The target was a CHRD domain-containing protein from Pseudomonadota.

Target sequence: MQSRAVSHLMTRLVLVGGALFFSITAHAGEADVVAATATKTGENTYRFDVTVAHDDTGWDHYANVWQVIGPDGAIIGERILAHPHVNEQPFTRSLSGVSIPTDITGVTLRAGDLVHEFGGAELYLELPSEVGQTVTVSD

Starting nanobody, numbered sequentially along the chain: QVQLQESGGGLVQAGGSLRLSCAASGSISSFDFMGWYRQAPGKQRELVAVIESGSTYYADSVKGRFTISRDNAKNTVYLQMDSLRPEDTAVYYCNAKNYTSSSKDYWGQGTQVTVSS

Structure prediction before any mutation:
């Protein structure tokens, strides 16, 4: 279980007669995808509504993007998050008109921040099969 | 085309008020995101206020003094600026966009706001 408010303990190992340093970066608050909804809007087009949780503190550290990732790791869609959401957490933002080839049946949603990039929780979502249908996943 | 036209800028004494307007015209009848940026001399353009999906965002420097609103029927966004300070002196730019996979930003030409002490 991952806590947004808890940093991993930094561990340093030092040996006499030689120096071996383990630098463990404490990660406080990676950007997590906590829910996602896909709506099929056309034969190969979708709308995504993605809910992100991140301990945004300001312009120096905020969730700045979420992405739709295909099974081969390709970025199918990208939603820029234009500003910090210090007091609006978790928050949901959408991306429309996402074109996904018919041979792709599921995607992964991931979120990034300026410090940790894409190190937080991701969600896998099977795409709806019929126009007008929605699929929602949450952690 | 889409054109954004700002109005309402000018010279005002510190403590005064101004109301900026940005009317969108052209082929797009609504935007997911409408907002205001500003650029002071020698500084980078910064985000001031946004109205997006029913939510508002304000830069810390303007919270409690500025209010963003929109009139969807007129495709227009407003910035009410109260308790103005010399530090608010800048060119104010309207920005609008829709979030699609091929989204495009639209910008106004800017309107000057000058706050004298």
């Amino acid at each position: 279980m991952q806590s947004r408010a808890v940093s991993h303990l930094m561990t340093r190992l030092v040996l006499v007669g030689g120096a071996l340093f383990f630098s463990i970066t404490a990660h406080a608050g990676e950007a997590d995808v906590v829910a996602a909804t896909a709506t099929k809007t056309g034969e190969n087009t979708y709308r995504f509504d993605v809910t992100v949780a991140h301990d945004d503190t300001g312009w120096d550290h905020y969730a700045n993007v979420w992405q739709v990732i295909g099974p081969d790791g390709a970025i199918i869609g990208e939603r820029i998050l234009a500003h910090p959401h210090v007091n609006e957490q978790p928050f949901t933002r959408s991306l429309s008109g996402v074109s996904i080839p018919t041979d792709i049946t599921g995607v992964t949603l991931r979120a990034g921040d300026l410090v940790h990039e894409f190190g937080g929780a991701e969600l896998y979502l099977e795409l709806p099969s019929e126009v007008g249908q929605t699929v929602t996943v949450s952690d | 085309q889409v054109q954004l036209q700002e109005s309402g800028g000018g010279l005002v004494q510190a403590g005064g008020s101004l109301r900026l307007s940005c009317a969108a015209s052209g082929s797009i009848s609504s935007f997911d995101f409408m907002g205001w940026y500003r650029q002071a001399p020698g500084k980078q353009r910064e985000l001031v206020a946004v109205i997006e999906s029913g939510s508002t965002y304000y830069a810390d420097s303007v919270k409690g003094r500025f209010t963003i609103s929109r009139d969807n029927a007129k495709n227009t966004v407003y910035l009410q600026m109260d308790s103005l300070r010399p530090e608010d002196t800048a060119v104010y730019y309207c920005n609008a966009k829709n979030y699609t996979s091929s989204s495009k930003d639209y910008w106004g030409q800017g309107t000057q706001v000058t706050v004298s002490s």

All structures and binding outcomes described here were predicted by a model, and none was measured.

## Candidate 1: Y57I and S101I

With Y57I in CDR2 and S101I in CDR3, the nanobody was predicted to bind far more weakly than the starting design, which remained the reference. Binder Y57 had hydrogen-bonded to target W59 and rested against W59, H83 and P84. Binder S101 had paired backbone to backbone with target S96 and bonded to the main chain of G97. The candidate could not be placed reliably on the target, so its contacts were unknown and neither swap could be singled out.

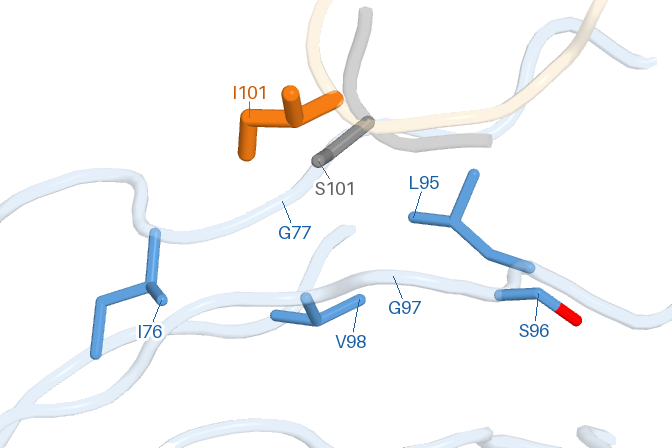
S101I beside target L95, S96, G97 and V98, with the old side chain gray, the new one orange and target residues blue. Only one of the repeated predictions is pictured each time, with dashes for its possible hydrogen bonds; only those that persist from model to model count as bonds in the text.

## Candidate 2: T100Y

The CDR3 swap T100Y was predicted to be helpful, and this candidate became the reference. Threonine had touched target S96, whereas tyrosine covered G97 as well, probably because a flat ring can lie over a stretch with little side-chain bulk. Elsewhere, binder K97 met target A82, binder Y99 gained a hydrogen bond to target R79, and binder S103 gained one to the backbone of target I80. The whole loop may have settled more closely.

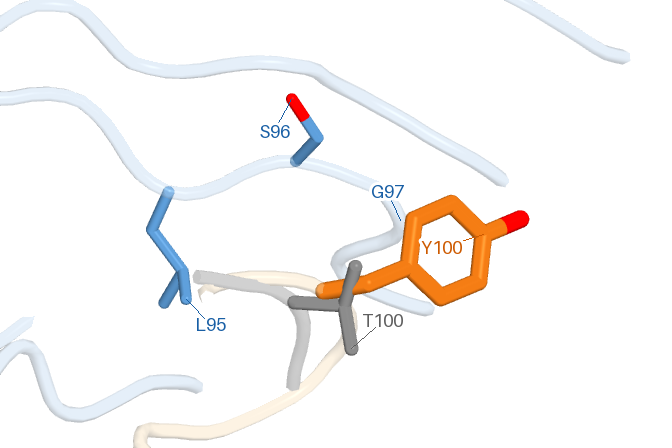
T100Y with target L95, S96 and G97.

## Candidate 3: Y58R and S103N

Adding Y58R in CDR2 and S103N in CDR3 gave a design predicted to bind more tightly. It became the reference, carrying both swaps forward along with T100Y. Like the serine before it, N103 hydrogen-bonded to the backbone of target E78 and I80 and leaned on I80, but it also reached R79. An amide can both donate and accept hydrogen bonds, which suits exposed strand backbone. Binder S55 also gained a bond to target E88. Position 58 made no lasting target contact before or after, though an indirect effect remained possible because the swaps were not tested apart.

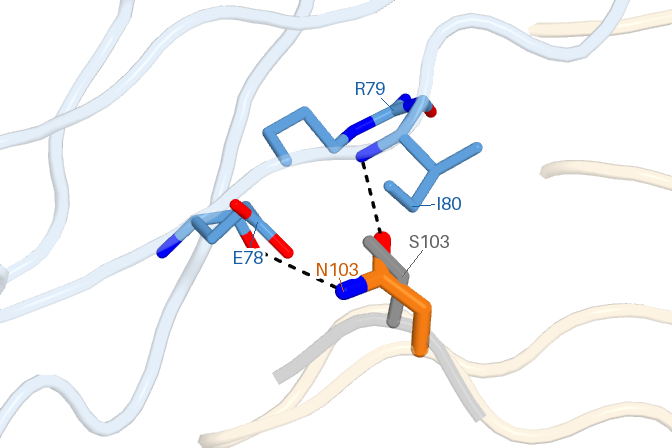
S103N with target E78, R79 and I80.

## Candidate 4: S101E

S101E was predicted to be harmful and was not kept. Glutamate preserved the backbone pairing with target S96, but only rested against G97, where serine had made a hydrogen bond. Further away, binder L47 lost contact with target H83, and the bonds from binder S55 to target E88 and binder Y57 to target W59 disappeared. New bonds joined binder E52 to H83 and Y57 to E88, but apparently did not compensate.

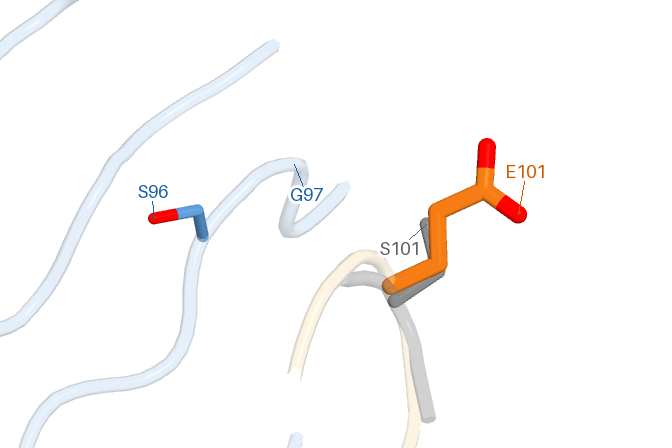
S101E next to target S96 and G97.

## Candidate 5: Y57F and N103Q

The candidate combining Y57F and N103Q was predicted to bind much more weakly, so the reference stood. F57 lay against target W59, H83 and P84 but, lacking the hydroxyl, made no hydrogen bond to W59. Q103 touched target I80 while losing the contact with R79 and the bonds to the E78 and I80 backbone, perhaps because the extra methylene carried its amide out of position. Either swap, or both, could have caused the decline.

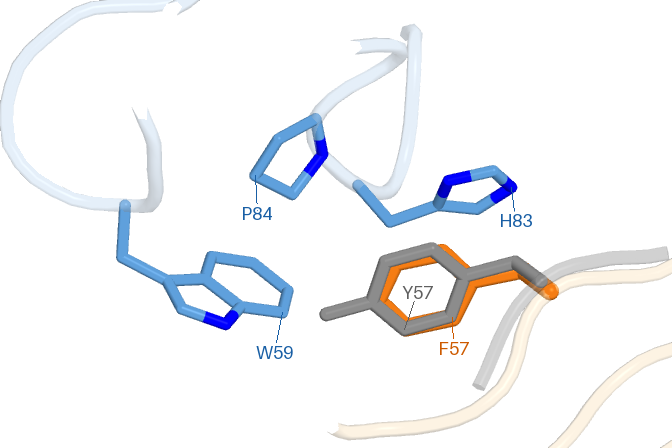
Y57F among target W59, H83 and P84.

## Candidate 6: Y99W

Y99W in CDR3 was predicted to make the nanobody bind more weakly, and tyrosine was retained. Tryptophan kept the main-chain bond with target S96, still lay against R79 and additionally reached I80, but the hydrogen bond to R79 was gone. That polar link may have been worth more than the added ring surface.

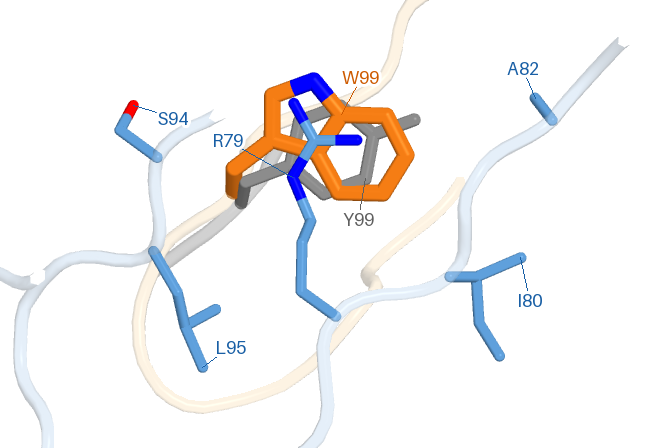
Y99W with target R79, I80, A82, S94 and L95.

## Candidate 7: S55A and Y57M

Together, the CDR2 swaps S55A and Y57M were predicted to be very harmful, and both were dropped. Alanine only grazed target E88, to which serine had hydrogen-bonded. Methionine stayed against target W59 and H83 without tyrosine's bond to W59. Although H83 gained a contact from binder V50 and a hydrogen bond from binder E52, the result suggested that these target loops favored the original polar groups, the aromatic ring, or both.

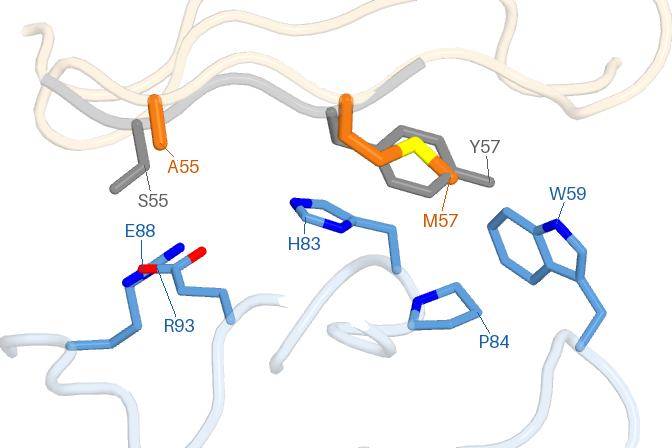
S55A and Y57M with target W59, H83, P84, E88 and R93.

## Candidate 8: F33W

With F33W in CDR1, the design was predicted to bind far more weakly and did not replace the reference. Phenylalanine had sat against target A82. Tryptophan touched both A82 and H83, and binder E52 gained a hydrogen bond to H83. These contacts did not explain the loss, though the larger ring may have been hard to accommodate.

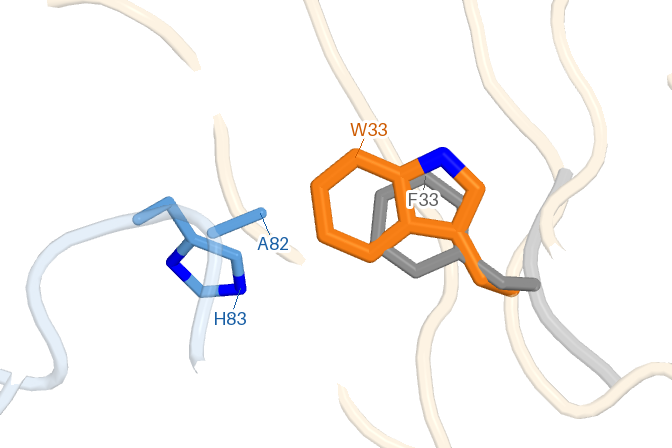
F33W beside target A82 and H83.

## Candidate 9: Y100Q and S102G

The CDR3 pair Y100Q and S102G was predicted to be harmful and was set aside. Where tyrosine had covered target S96 and G97, glutamine merely brushed them and target R47. Binder S102 had hardly reached target L95, while G102 formed a backbone bond with S96 as binder S101 lost its own. With that bond simply relocated, the missing ring was a plausible cause, although glycine could also have made the loop more flexible.

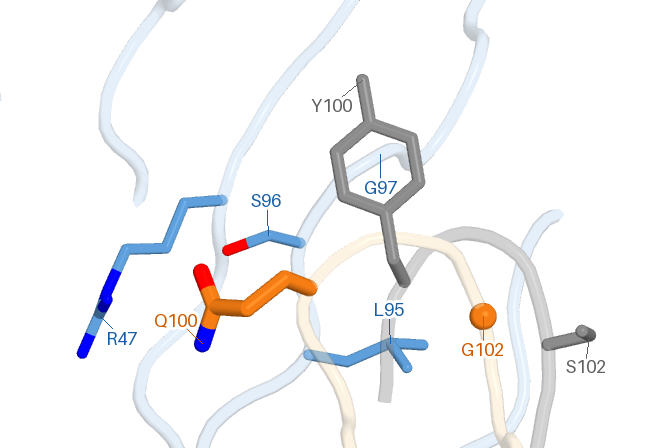
Y100Q and S102G with target R47, L95, S96 and G97.

## Candidate 10: S101Q

S101Q was predicted to be harmless, but it brought no clear gain and the reference kept serine. Glutamine held the backbone pairing with target S96 and exchanged the hydrogen bond to G97 for simple contact. Glutamate had done the same locally in candidate 4, so its predicted penalty more likely came from its charge or the accompanying shifts elsewhere than from losing the G97 bond.

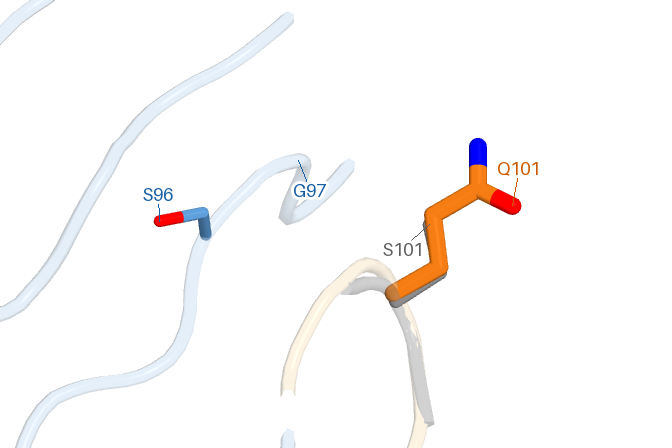
S101Q next to target S96 and G97.

## Candidate 11: N103F

On its own, N103F was predicted to be strongly harmful, and asparagine stayed. N103 had bonded to the backbone of target E78 and I80 while nestling against R79 and I80. Phenylalanine made no persistent contact with the target. Its ring offers no comparable partner for backbone carbonyl or NH groups, which probably made it a poor match for this strand.

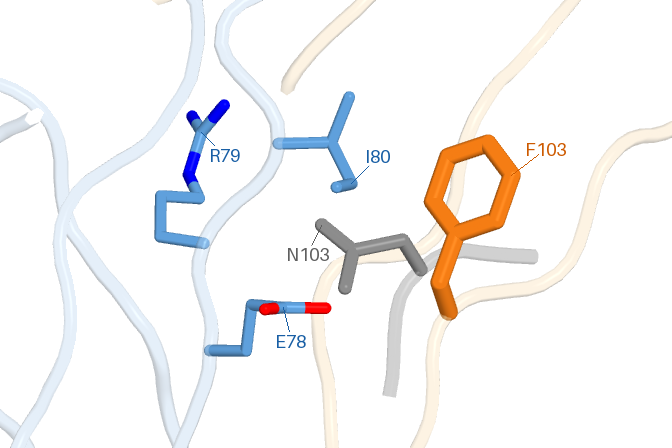
N103F with target E78, R79 and I80.

## Candidate 12: E52S and S55N

A candidate carrying E52S and S55N in CDR2 was predicted to bind much more weakly and was discarded. In the reference, binder E52 formed salt bridges with target R79 and R93, and binder S55 hydrogen-bonded to target E88. No dependable bound arrangement emerged after the swaps. Removing the negative charge that faced the arginines was a likely cause, but its effect could not be separated from that of S55N.

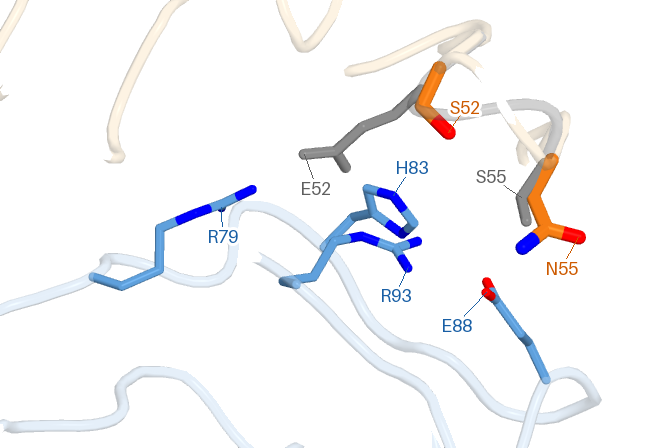
E52S and S55N, overlaid on the reference pose, with target R79, H83, E88 and R93.

## Candidate 13: Y57H

The single swap Y57H was predicted to be very harmful, leaving the reference unchanged. Tyrosine had lain against target W59 and H83 and hydrogen-bonded to W59, whereas the histidine variant's position on the target was too uncertain to assign contacts. Histidine is also aromatic and polar, but it is shorter and may have been unable to supply the same packing and reach.

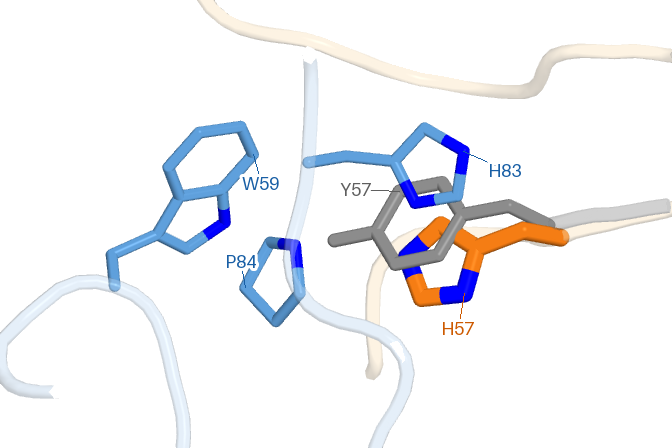
Y57H, overlaid on the reference pose, with target W59, H83 and P84.

## Candidate 14: Y100R

After Y100R, the nanobody was predicted to bind far more weakly, and the swap was not adopted. Arginine gave up tyrosine's contacts with target S96 and G97 and formed a salt bridge with target D49. Binder E52 gained a bond to target H83 and the backbone of binder Y99 gained one to S96, while binder S55 lost its bond to target E88. Surface salt bridges compete with water, and this one seemed a poor trade for the ring's packing.

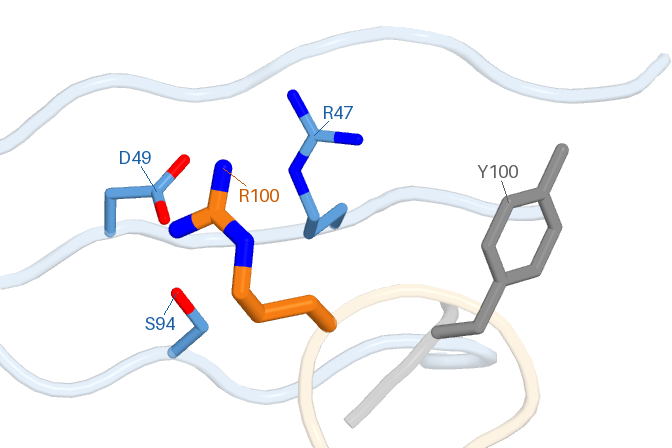
Y100R with target R47, D49 and S94, with the reference binder overlaid on the candidate's pose.

## Candidate 15: Y57P and N103T

Y57P combined with N103T was predicted to be highly harmful, and neither was carried forward. Proline kept none of tyrosine's contacts with target W59 and H83, and binder S55 lost its bond to target E88. Threonine lost contact with target R79 but still bonded to the backbone of E78 and I80. Its own main chain also bonded to E78, as did binder S102. This pattern pointed toward proline as the larger problem, although neither swap was tested alone.

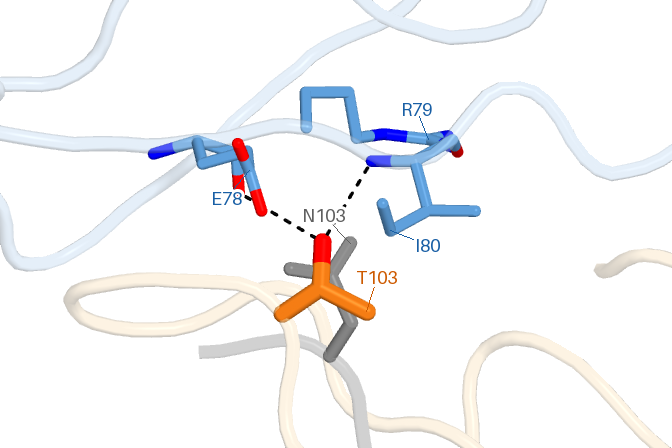
N103T with target E78, R79 and I80.

## Candidate 16: Y99R and Y100G

With Y99R and Y100G, the design was predicted to bind much more weakly, and the reference held. Binder Y99 had rested against target R79, hydrogen-bonded to it and paired with the backbone of S96, while binder Y100 had covered S96 and G97. The candidate yielded no trustworthy complex. Arginine may have been repelled by target R79, and glycine may have cost both packing and loop rigidity.

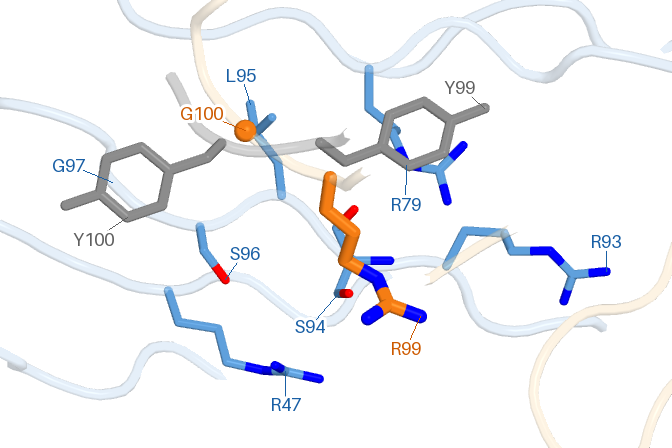
Y99R and Y100G, overlaid on the reference pose, with target R47, R79 and R93 through G97.

## What the predictions favored

The best design was candidate 3, carrying Y58R, T100Y and S103N. It was predicted to bind far more tightly than the starting nanobody, and its interface was modelled with confidence.

Final sequence: QVQLQESGGGLVQAGGSLRLSCAASGSISSFDFMGWYRQAPGKQRELVAVIESGSTYRADSVKGRFTISRDNAKNTVYLQMDSLRPEDTAVYYCNAKNYYSSNKDYWGQGTQVTVSS

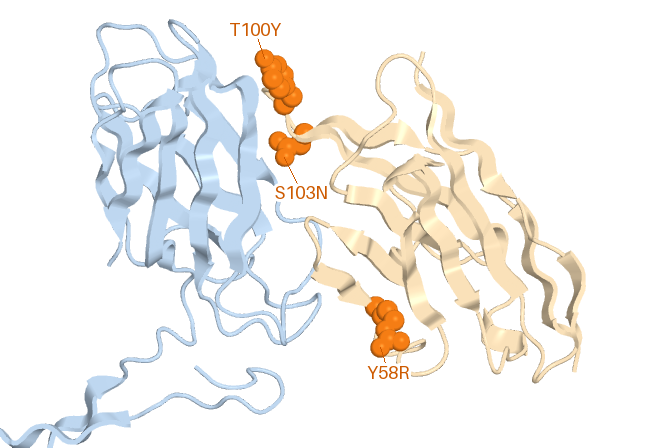
The whole final complex, with the target pale blue, the binder pale orange and the side chains that differ from the start as orange spheres.

Along the target's strands, the predictions favored a CDR3 that combined backbone hydrogen bonding with aromatic packing. Binder position 99 did best as tyrosine, which both touched and bonded to target R79, and position 100 as tyrosine lying over target S96 and G97. Position 103 suited a short polar side chain such as asparagine, able to bond to the backbone of target E78 and I80. Position 101 appeared to work mainly through its main chain and accepted neutral serine or glutamine.

Outside CDR3, the favored binder kept an acidic E52 facing target R79 and R93, a small polar S55 beside target E88, and F33 against target A82. Binder Y57 and framework L47 covered target W59 and H83. Every candidate that replaced Y57 was predicted to bind far more weakly, although only Y57H tested that position alone.

The single swaps argued against tryptophan at binder positions 33 and 99, histidine at 57, arginine at 100, glutamate at 101 and phenylalanine at 103. The paired swaps suggested, less directly, keeping the charge at 52 and the hydroxyls at 55 and 57. Overall, the predictions favored designs that extended their contacts while preserving the hydrogen bonds and ring packing already in place.